# Refining a minibinder against a Caenorhabditis anti-proliferative domain protein

A proline sits in a loop at one edge of this binding site, next to strands that carry leucines, an isoleucine and several charged side chains. The target is an anti-proliferative protein domain-containing protein from Caenorhabditis, possibly just one domain of it, and the binder has 92 residues. All structures and binding effects here are computed, and none has been tested experimentally.

Target sequence: MFLEVQETVRFLASFMYGRIPRSRVKAFCAHLSSLLSEAIDEKQTVERFDLIVFADGKSDEAIVQAARRAYVHLTELQECMNNGLIMEITDGRVRALTPFSAQIVFPKTANPMEFEKLRIH

Starting design: MIEEIKEVMKLVEEDKDIDESDKALALDNLAELLKGAKVSESKGGGSFTFDFDGPPEFYLRLVEKILEDKSNKAFKALKKLFEKVEKELKKQ

Co-folded model of the target and the binder:
Amino acid sequence: MFLEVQETVRFLASFMYGRIPRSRVKAFCAHLSSLLSEAIDEKQTVERFDLIVFADGKSDEAIVQAARRAYVHLTELQECMNNGLIMEITDGRVRALTPFSAQIVFPKTANPMEFEKLRIH
Amino acid sequence: MIEEIKEVMKLVEEDKDIDESDKALALDNLAELLKGAKVSESKGGGSFTFDFDGPPEFYLRLVEKILEDKSNKAFKALKKLFEKVEKELKKQ
Repeated sequence: MFLEVQETVRFLASFMYGRIPRSRVKAFCAHLSSLLSEAIDEKQTVERFDLIVFADGKSDEAIVQAARRAYVHLTELQECMNNGLIMEITDGRVRALTPFSAQIVFPKTANPMEFEKLRIH
Repeated sequence: MIEEIKEVMKLVEEDKDIDESDKALALDNLAELLKGAKVSESKGGGSFTFDFDGPPEFYLRLVEKILEDKSNKAFKALKKLFEKVEKELKKQ
């Protein structure tokens, strides 16, 4: 699930740019990628990994530790994420869930013709 | 479905191993799920569905995370509810 982890991290980072210094966002992404990959491997699950991001004030430890290691205050990060979300990470798909929406983060919404050309080889 | 949601809420409420802040969060999310289910039952006239603008699994996944290491009884009931919700969502 390497691509799925990278797309999850990129999606979360998109809320941080412009509010948190770029160098700290990059550090957060690197730490989160490592911590998230490790957490997924420990569960040895191939079905689904749910990453809780400030939903009702709860966050997975990977989020908390990535922020701490990158010197990003949890309050600042929570403000970037606003209403919180759950990242659903499965083999071949990443979704972002809120109380109001389910958004496919990966694979990106594609023109079927253009997507098919890129995916063939 | 309504009865299964209420049963999970009752088990959470009665559990002595869950601290009060976690109980409050779990019950709040189950109440949101119950609101969606009640609205659908009223409209359905004998058919059960969820009437949400967003995904009902958001509430279930958050409650699952809250309970997973704290209560075997409530957690088992939640897993059964999760299975029924997934079946209903697949019916579309």

At the start, the binder's third helix sets Phe58 among target Ala55, Ile86, Leu97, Thr98 and Pro99, while its Glu57, Arg61 and Lys65 form salt bridges. Each design is built on the running best and compared with it.

## Ser42→Glu

Ser42→Glu leaves the prediction about level, so it is not kept. Neither side chain at this position in the binder's second helix makes lasting contact with the target.

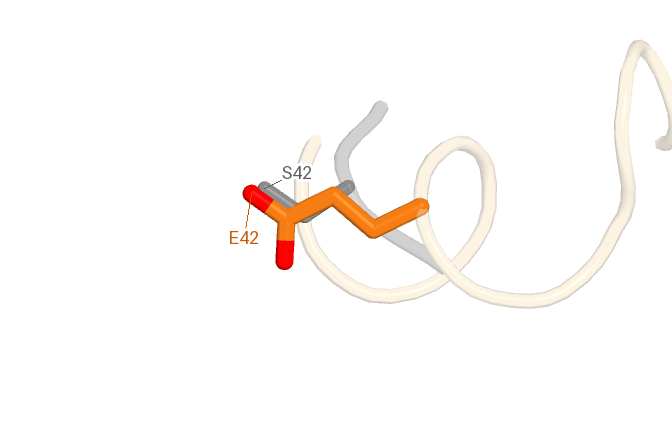
Ser42→Glu, with the old side chain gray and the new one orange; target residues, blue in these close-ups, are too distant to appear. Dashes in these pictures mark polar contacts in a single prediction; the description keeps to bonds found in a majority of the models.

## Pro55→Asn

With Pro55→Asn the modelled interface improves, giving a new running best. The proline, in the loop before the third helix, rested against target Leu97, Ser101 and Ala102. Asparagine hydrogen-bonds to the backbone of target Thr98 and Ser101, and its own backbone bonds with that of target Pro99. Proline has neither a polar side chain nor a backbone NH, so the gain plausibly comes from pairing with the target loop's exposed backbone.

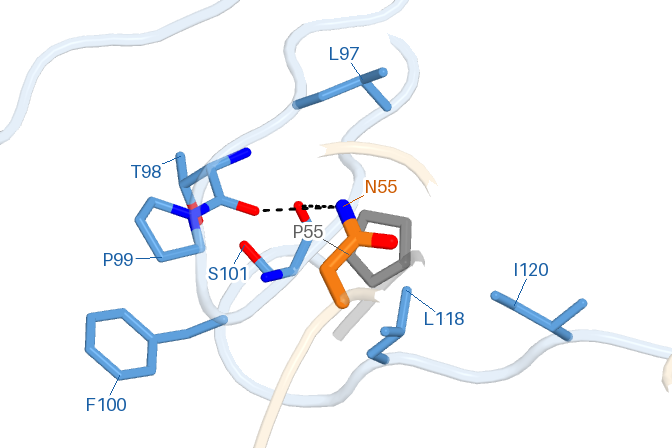
Pro55→Asn beside target Leu97 through Ser101.

## Asp22→Glu + Ile66→Thr + Lys90→Ala

Asp22→Glu + Ile66→Thr + Lys90→Ala makes little predicted difference and is set aside. Binder positions 22 and 66 lose touch with target Lys58, while position 90 stays off the interface. Binder Leu62 gains contact with target Ile86, which may compensate.

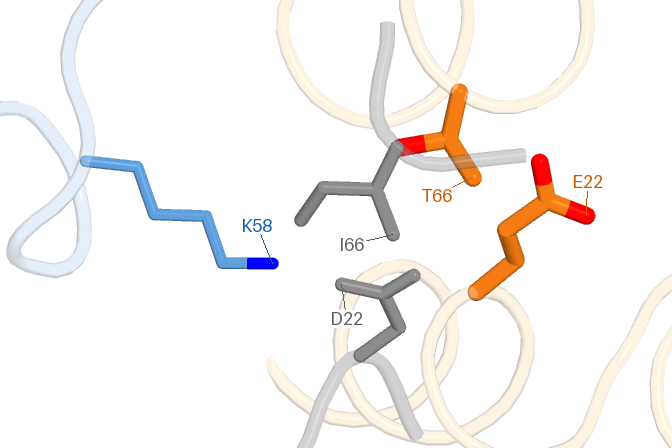
Ile66→Thr and Asp22→Glu near target Lys58.

## Glu41→Pro

Glu41→Pro comes out about even and is not adopted. Proline can disrupt a helix, but this spot in the binder's second helix has no stable target contact before or after.

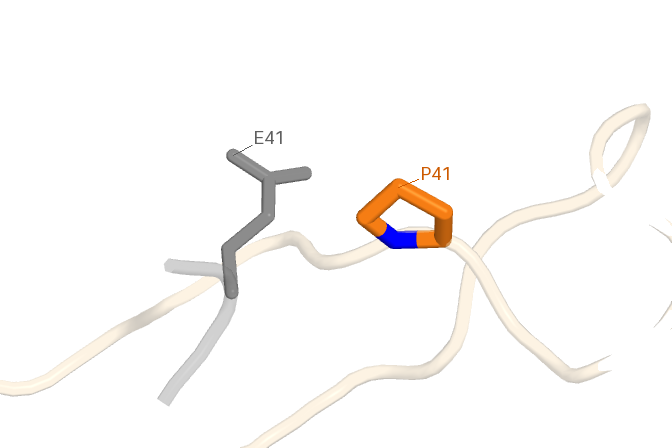
Glu41→Pro, with the old binder overlaid on the new pose and no target residue nearby.

## Asn29→Ser + Gly54→Phe

Asn29→Ser + Gly54→Phe is predicted to boost binding, and both are carried forward. Serine gives up the hydrogen bond to target Asp56. The loop glycine only grazed target Pro99; phenylalanine also brushes target Phe100, against which binder Asp53 now settles. A closer fit between the loops may help, but neither replacement is tested alone.

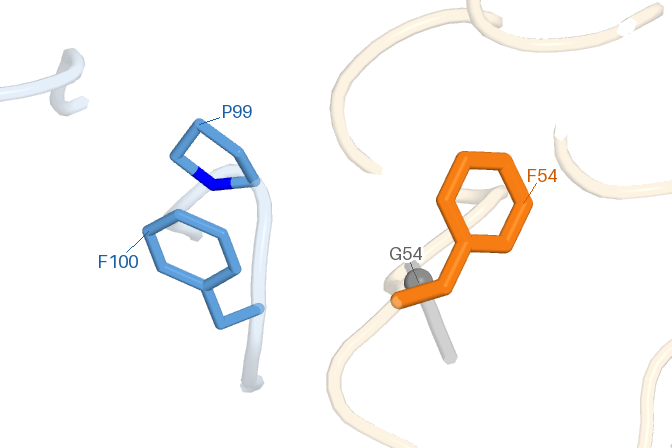
Gly54→Phe near target Pro99 and Phe100.

## Phe58→Thr

Phe58→Thr falls far behind in the prediction and is rejected. The ring lay against target Gly84, Leu85, Ile86 and Leu97 through Pro99. With threonine, the model finds no reliable placement for the binder, probably because a small polar side chain cannot cover this largely nonpolar patch.

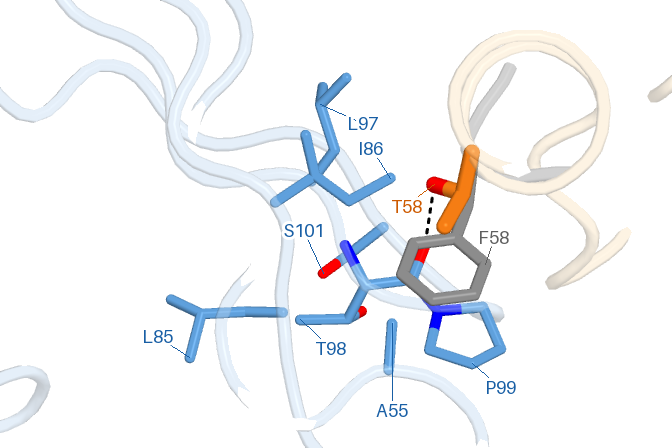
Phe58→Thr among target Ala55, Leu85, Ile86, Leu97 and Pro99.

## Leu25→Ile

Leu25→Ile is more likely to bind, by the model, and becomes the running best. Both side chains reach from the second helix to target Asp56 and Lys58. Isoleucine branches closer to the backbone and may fit differently, but the unchanged contacts do not explain the gain.

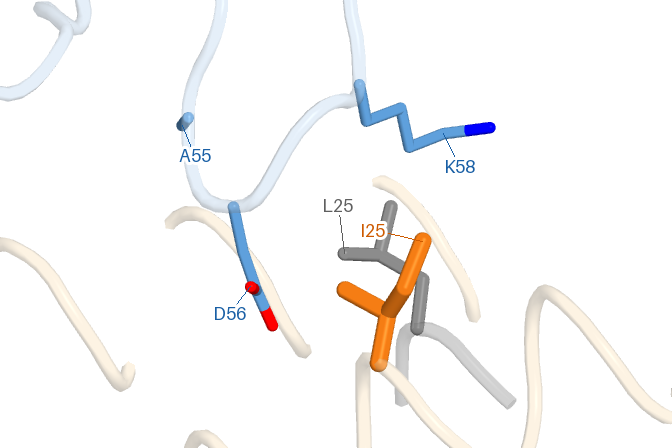
Leu25→Ile beside target Ala55, Asp56 and Lys58.

## Thr49→Val + Asp51→Lys + Asp53→Asn

Thr49→Val + Asp51→Lys + Asp53→Asn has no clear predicted effect, so the running best stands. Binder loop positions 49 and 51 remain off the interface. Asn53 skims target Phe100, as the aspartate did, and now Ile120 too.

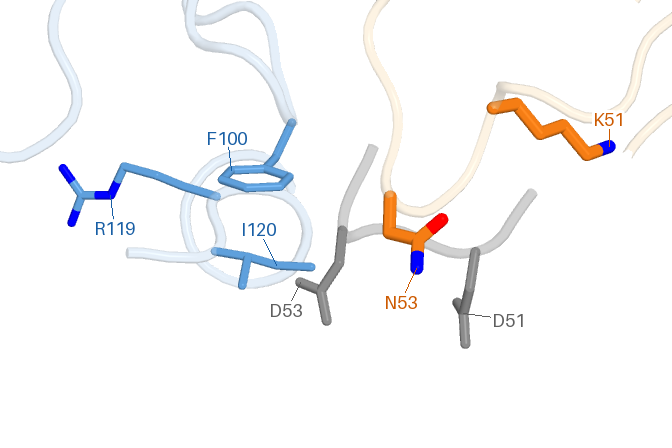
Asp53→Asn and Asp51→Lys near target Phe100, Arg119 and Ile120.

## Asn55→Met + Lys65→Thr

Under Asn55→Met + Lys65→Thr the modelled interface deteriorates, and the pair is dropped. Methionine keeps the backbone bond with target Pro99 but loses the hydrogen bonds to target Thr98 and Ser101. Threonine still touches target Ile52, yet lacks lysine's salt bridge to target Asp60 and its bond to the backbone of target Asp50. Either loss could be responsible.

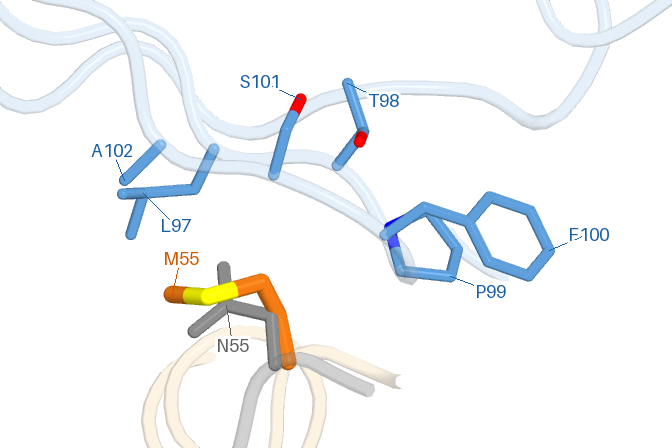
Asn55→Met along target Leu97 through Ala102.

## Phe52→Lys + Tyr59→Phe + Glu86→Asp

Phe52→Lys + Tyr59→Phe + Glu86→Asp comes out ahead in the prediction, and all three are kept. Binder Lys52 makes a new, faint contact with target Phe100. Phe59 lies against target Pro99 as tyrosine did, minus the hydroxyl, and binder position 86 stays away from the target. These small shifts single out no cause.

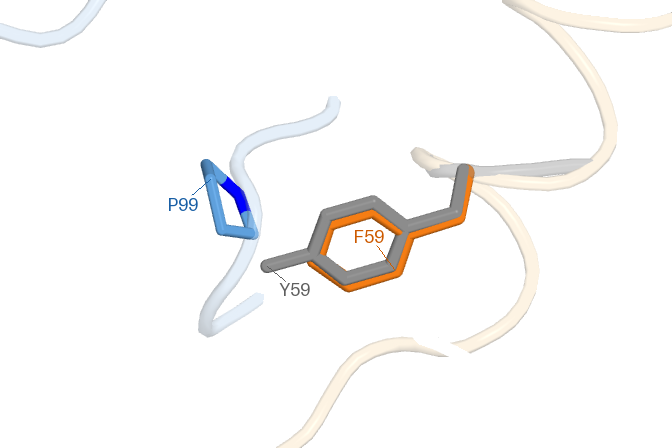
Tyr59→Phe against target Pro99.

## Phe54→Leu + Phe58→His + Asp69→Glu

Phe54→Leu + Phe58→His + Asp69→Glu is predicted to diminish binding and is discarded. Histidine retains most of the phenylalanine's neighbours and hydrogen-bonds to the backbone of target Leu97, but no longer reaches target Ala55. Leu54 and Glu69 lose faint contacts with target Phe100 and Lys43, respectively. A smaller, more polar ring on a nonpolar patch is a plausible cause, though the others may contribute.

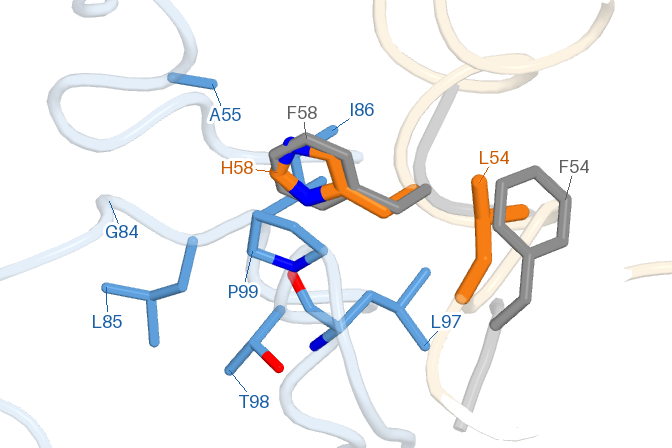
Phe58→His and Phe54→Leu near target Ala55, Ile86, Leu97 and Pro99.

## Phe82→Gln

Phe82→Gln improves the modelled interface and takes over as the running best. Neither residue, in the binder's fourth helix, holds any contact with the target. The effect may act through the binder's own fold; the contacts leave it unexplained.

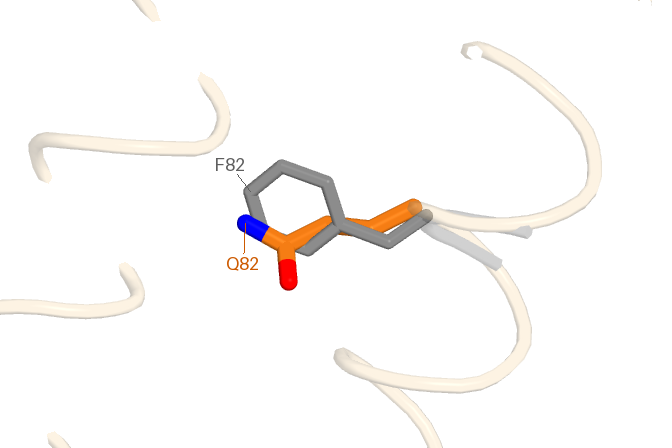
Phe82→Gln, with no target residue close enough to draw.

## Glu57→Lys + Leu62→Tyr

Glu57→Lys + Leu62→Tyr is much less likely to bind, by the model, and is not retained. Lysine turns the salt bridge with target Arg95 into a meeting of positive charges, though it reaches target Ile120 and His121. Tyrosine keeps leucine's contacts with target Ile52 and Ala55, adding Asp56 and a bond to the Ala55 backbone. Meanwhile, binder Asp22 and Ile66 lose their hold on target Lys58. Repulsion, extra bulk or both could be at fault.

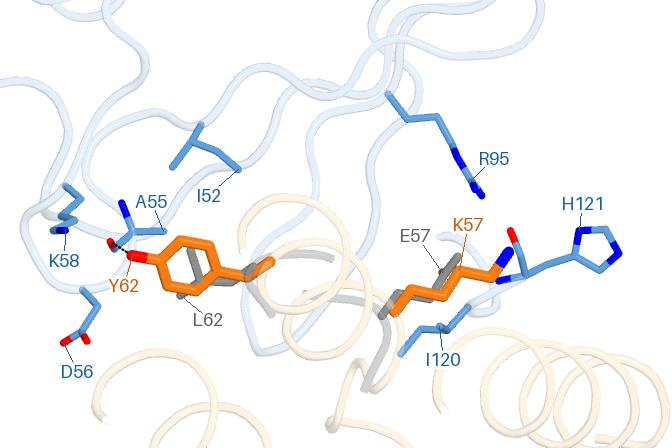
Leu62→Tyr and Glu57→Lys with target Ile52, Ala55, Asp56, Arg95 and His121.

## Glu68→Lys

Glu68→Lys leaves predicted binding essentially unchanged and is passed over. The glutamate only grazed target Lys43, and lysine puts a like charge nearby. At this edge of the interface, flexible side chains can probably avoid each other.

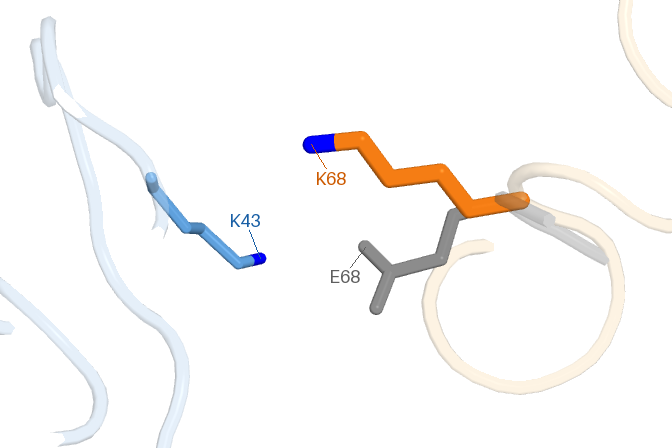
Glu68→Lys near target Lys43.

## Phe58→Leu

Phe58→Leu is predicted to diminish binding sharply, so phenylalanine stays. Leucine still meets target Leu85, Ile86 and Leu97 through Pro99, but loses Ala55 and Gly84. Together with the threonine and histidine designs, this suggests that the patch needs a broad, flat ring as well as hydrophobicity.

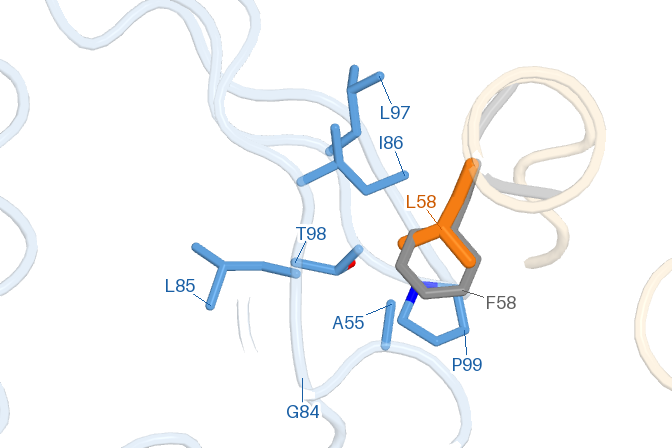
Phe58→Leu among target Ala55, Gly84, Leu85, Ile86, Leu97 and Pro99.

## Phe54→Met + Glu57→Gly + Glu68→Phe

Phe54→Met + Glu57→Gly + Glu68→Phe comes out behind in the prediction and is abandoned. Glycine removes the salt bridge with target Arg95 and may loosen the helix. Methionine loses the light contact with target Phe100, while binder Phe68 merely brushes target Lys43, as glutamate did. The missing salt bridge is a likely contributor, but is not isolated.

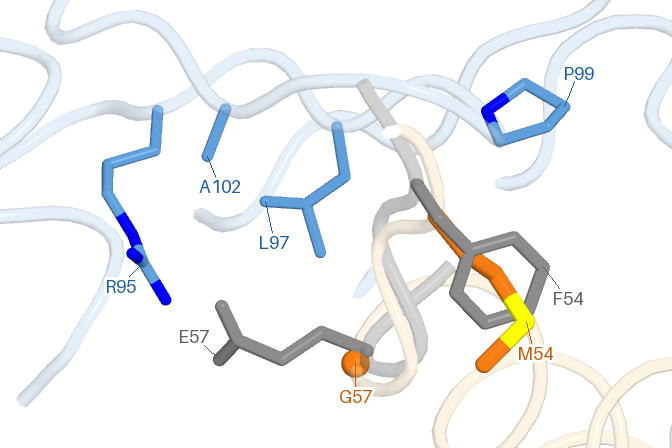
Glu57→Gly and Phe54→Met near target Arg95, Leu97, Pro99 and Ala102.

## Asp22→Trp + Asn55→Met

With Asp22→Trp + Asn55→Met the modelled interface deteriorates, leaving the running best in place. Tryptophan trades the salt bridge with target Lys58 for contact with target Ile52, Lys58 and Ser59. Methionine again forfeits the hydrogen bonds to target Thr98 and Ser101. Both methionine designs fall behind, which points toward asparagine at binder position 55, although each carries another replacement.

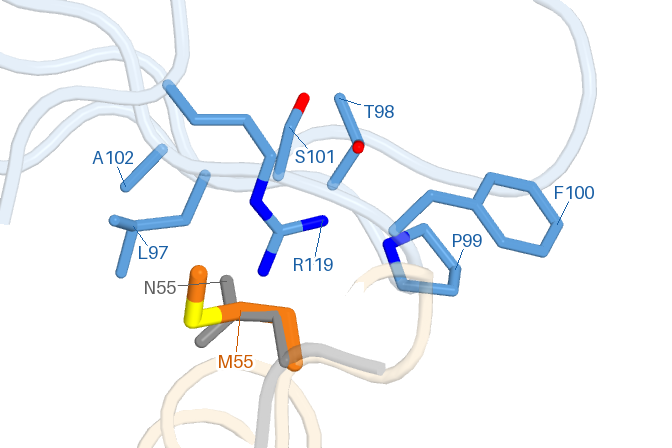
Asn55→Met beside target Leu97 through Ala102 and Arg119.

## The resulting design

The overall best carries Leu25→Ile + Asn29→Ser + Phe52→Lys + Gly54→Phe + Pro55→Asn + Tyr59→Phe + Phe82→Gln + Glu86→Asp. It comes out far ahead of the start in the prediction, with a confidently modelled interface.

Final design: MIEEIKEVMKLVEEDKDIDESDKAIALDSLAELLKGAKVSESKGGGSFTFDKDFNPEFFLRLVEKILEDKSNKAFKALKKLQEKVDKELKKQ

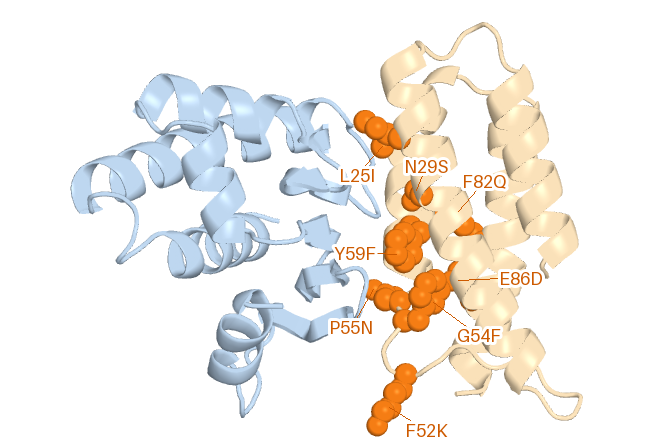
The final complex, with the target pale blue, the binder pale orange and side chains that differ from the start as orange spheres.

## What this target wants

Above all, the predictions favor phenylalanine at binder position 58, spanning the target patch from Ala55 and Ile86 to Leu97 and Pro99. They also favor asparagine at binder position 55, bonding to the target loop's backbone, and isoleucine at 25, against target Lys58. Binder Phe59 and Leu62 extend the nonpolar contact.

Around this core, the favored design pairs opposite charges: binder Asp22 with target Lys58, Glu57 with target Arg95, Arg61 with target Asp50 and Glu88, Glu64 with target Arg48, and Lys65 with target Asp60. None of these is tested alone.

The predictions argue most strongly against shrinking binder Phe58, and against combining lysine at 57 with tyrosine at 62. More tentatively, they disfavor methionine at 55 and removing the acid at 57. Binder positions 41, 42 and 68 tolerate the single replacements tried, while glutamine at 82 is favored despite making no steady contact with the target.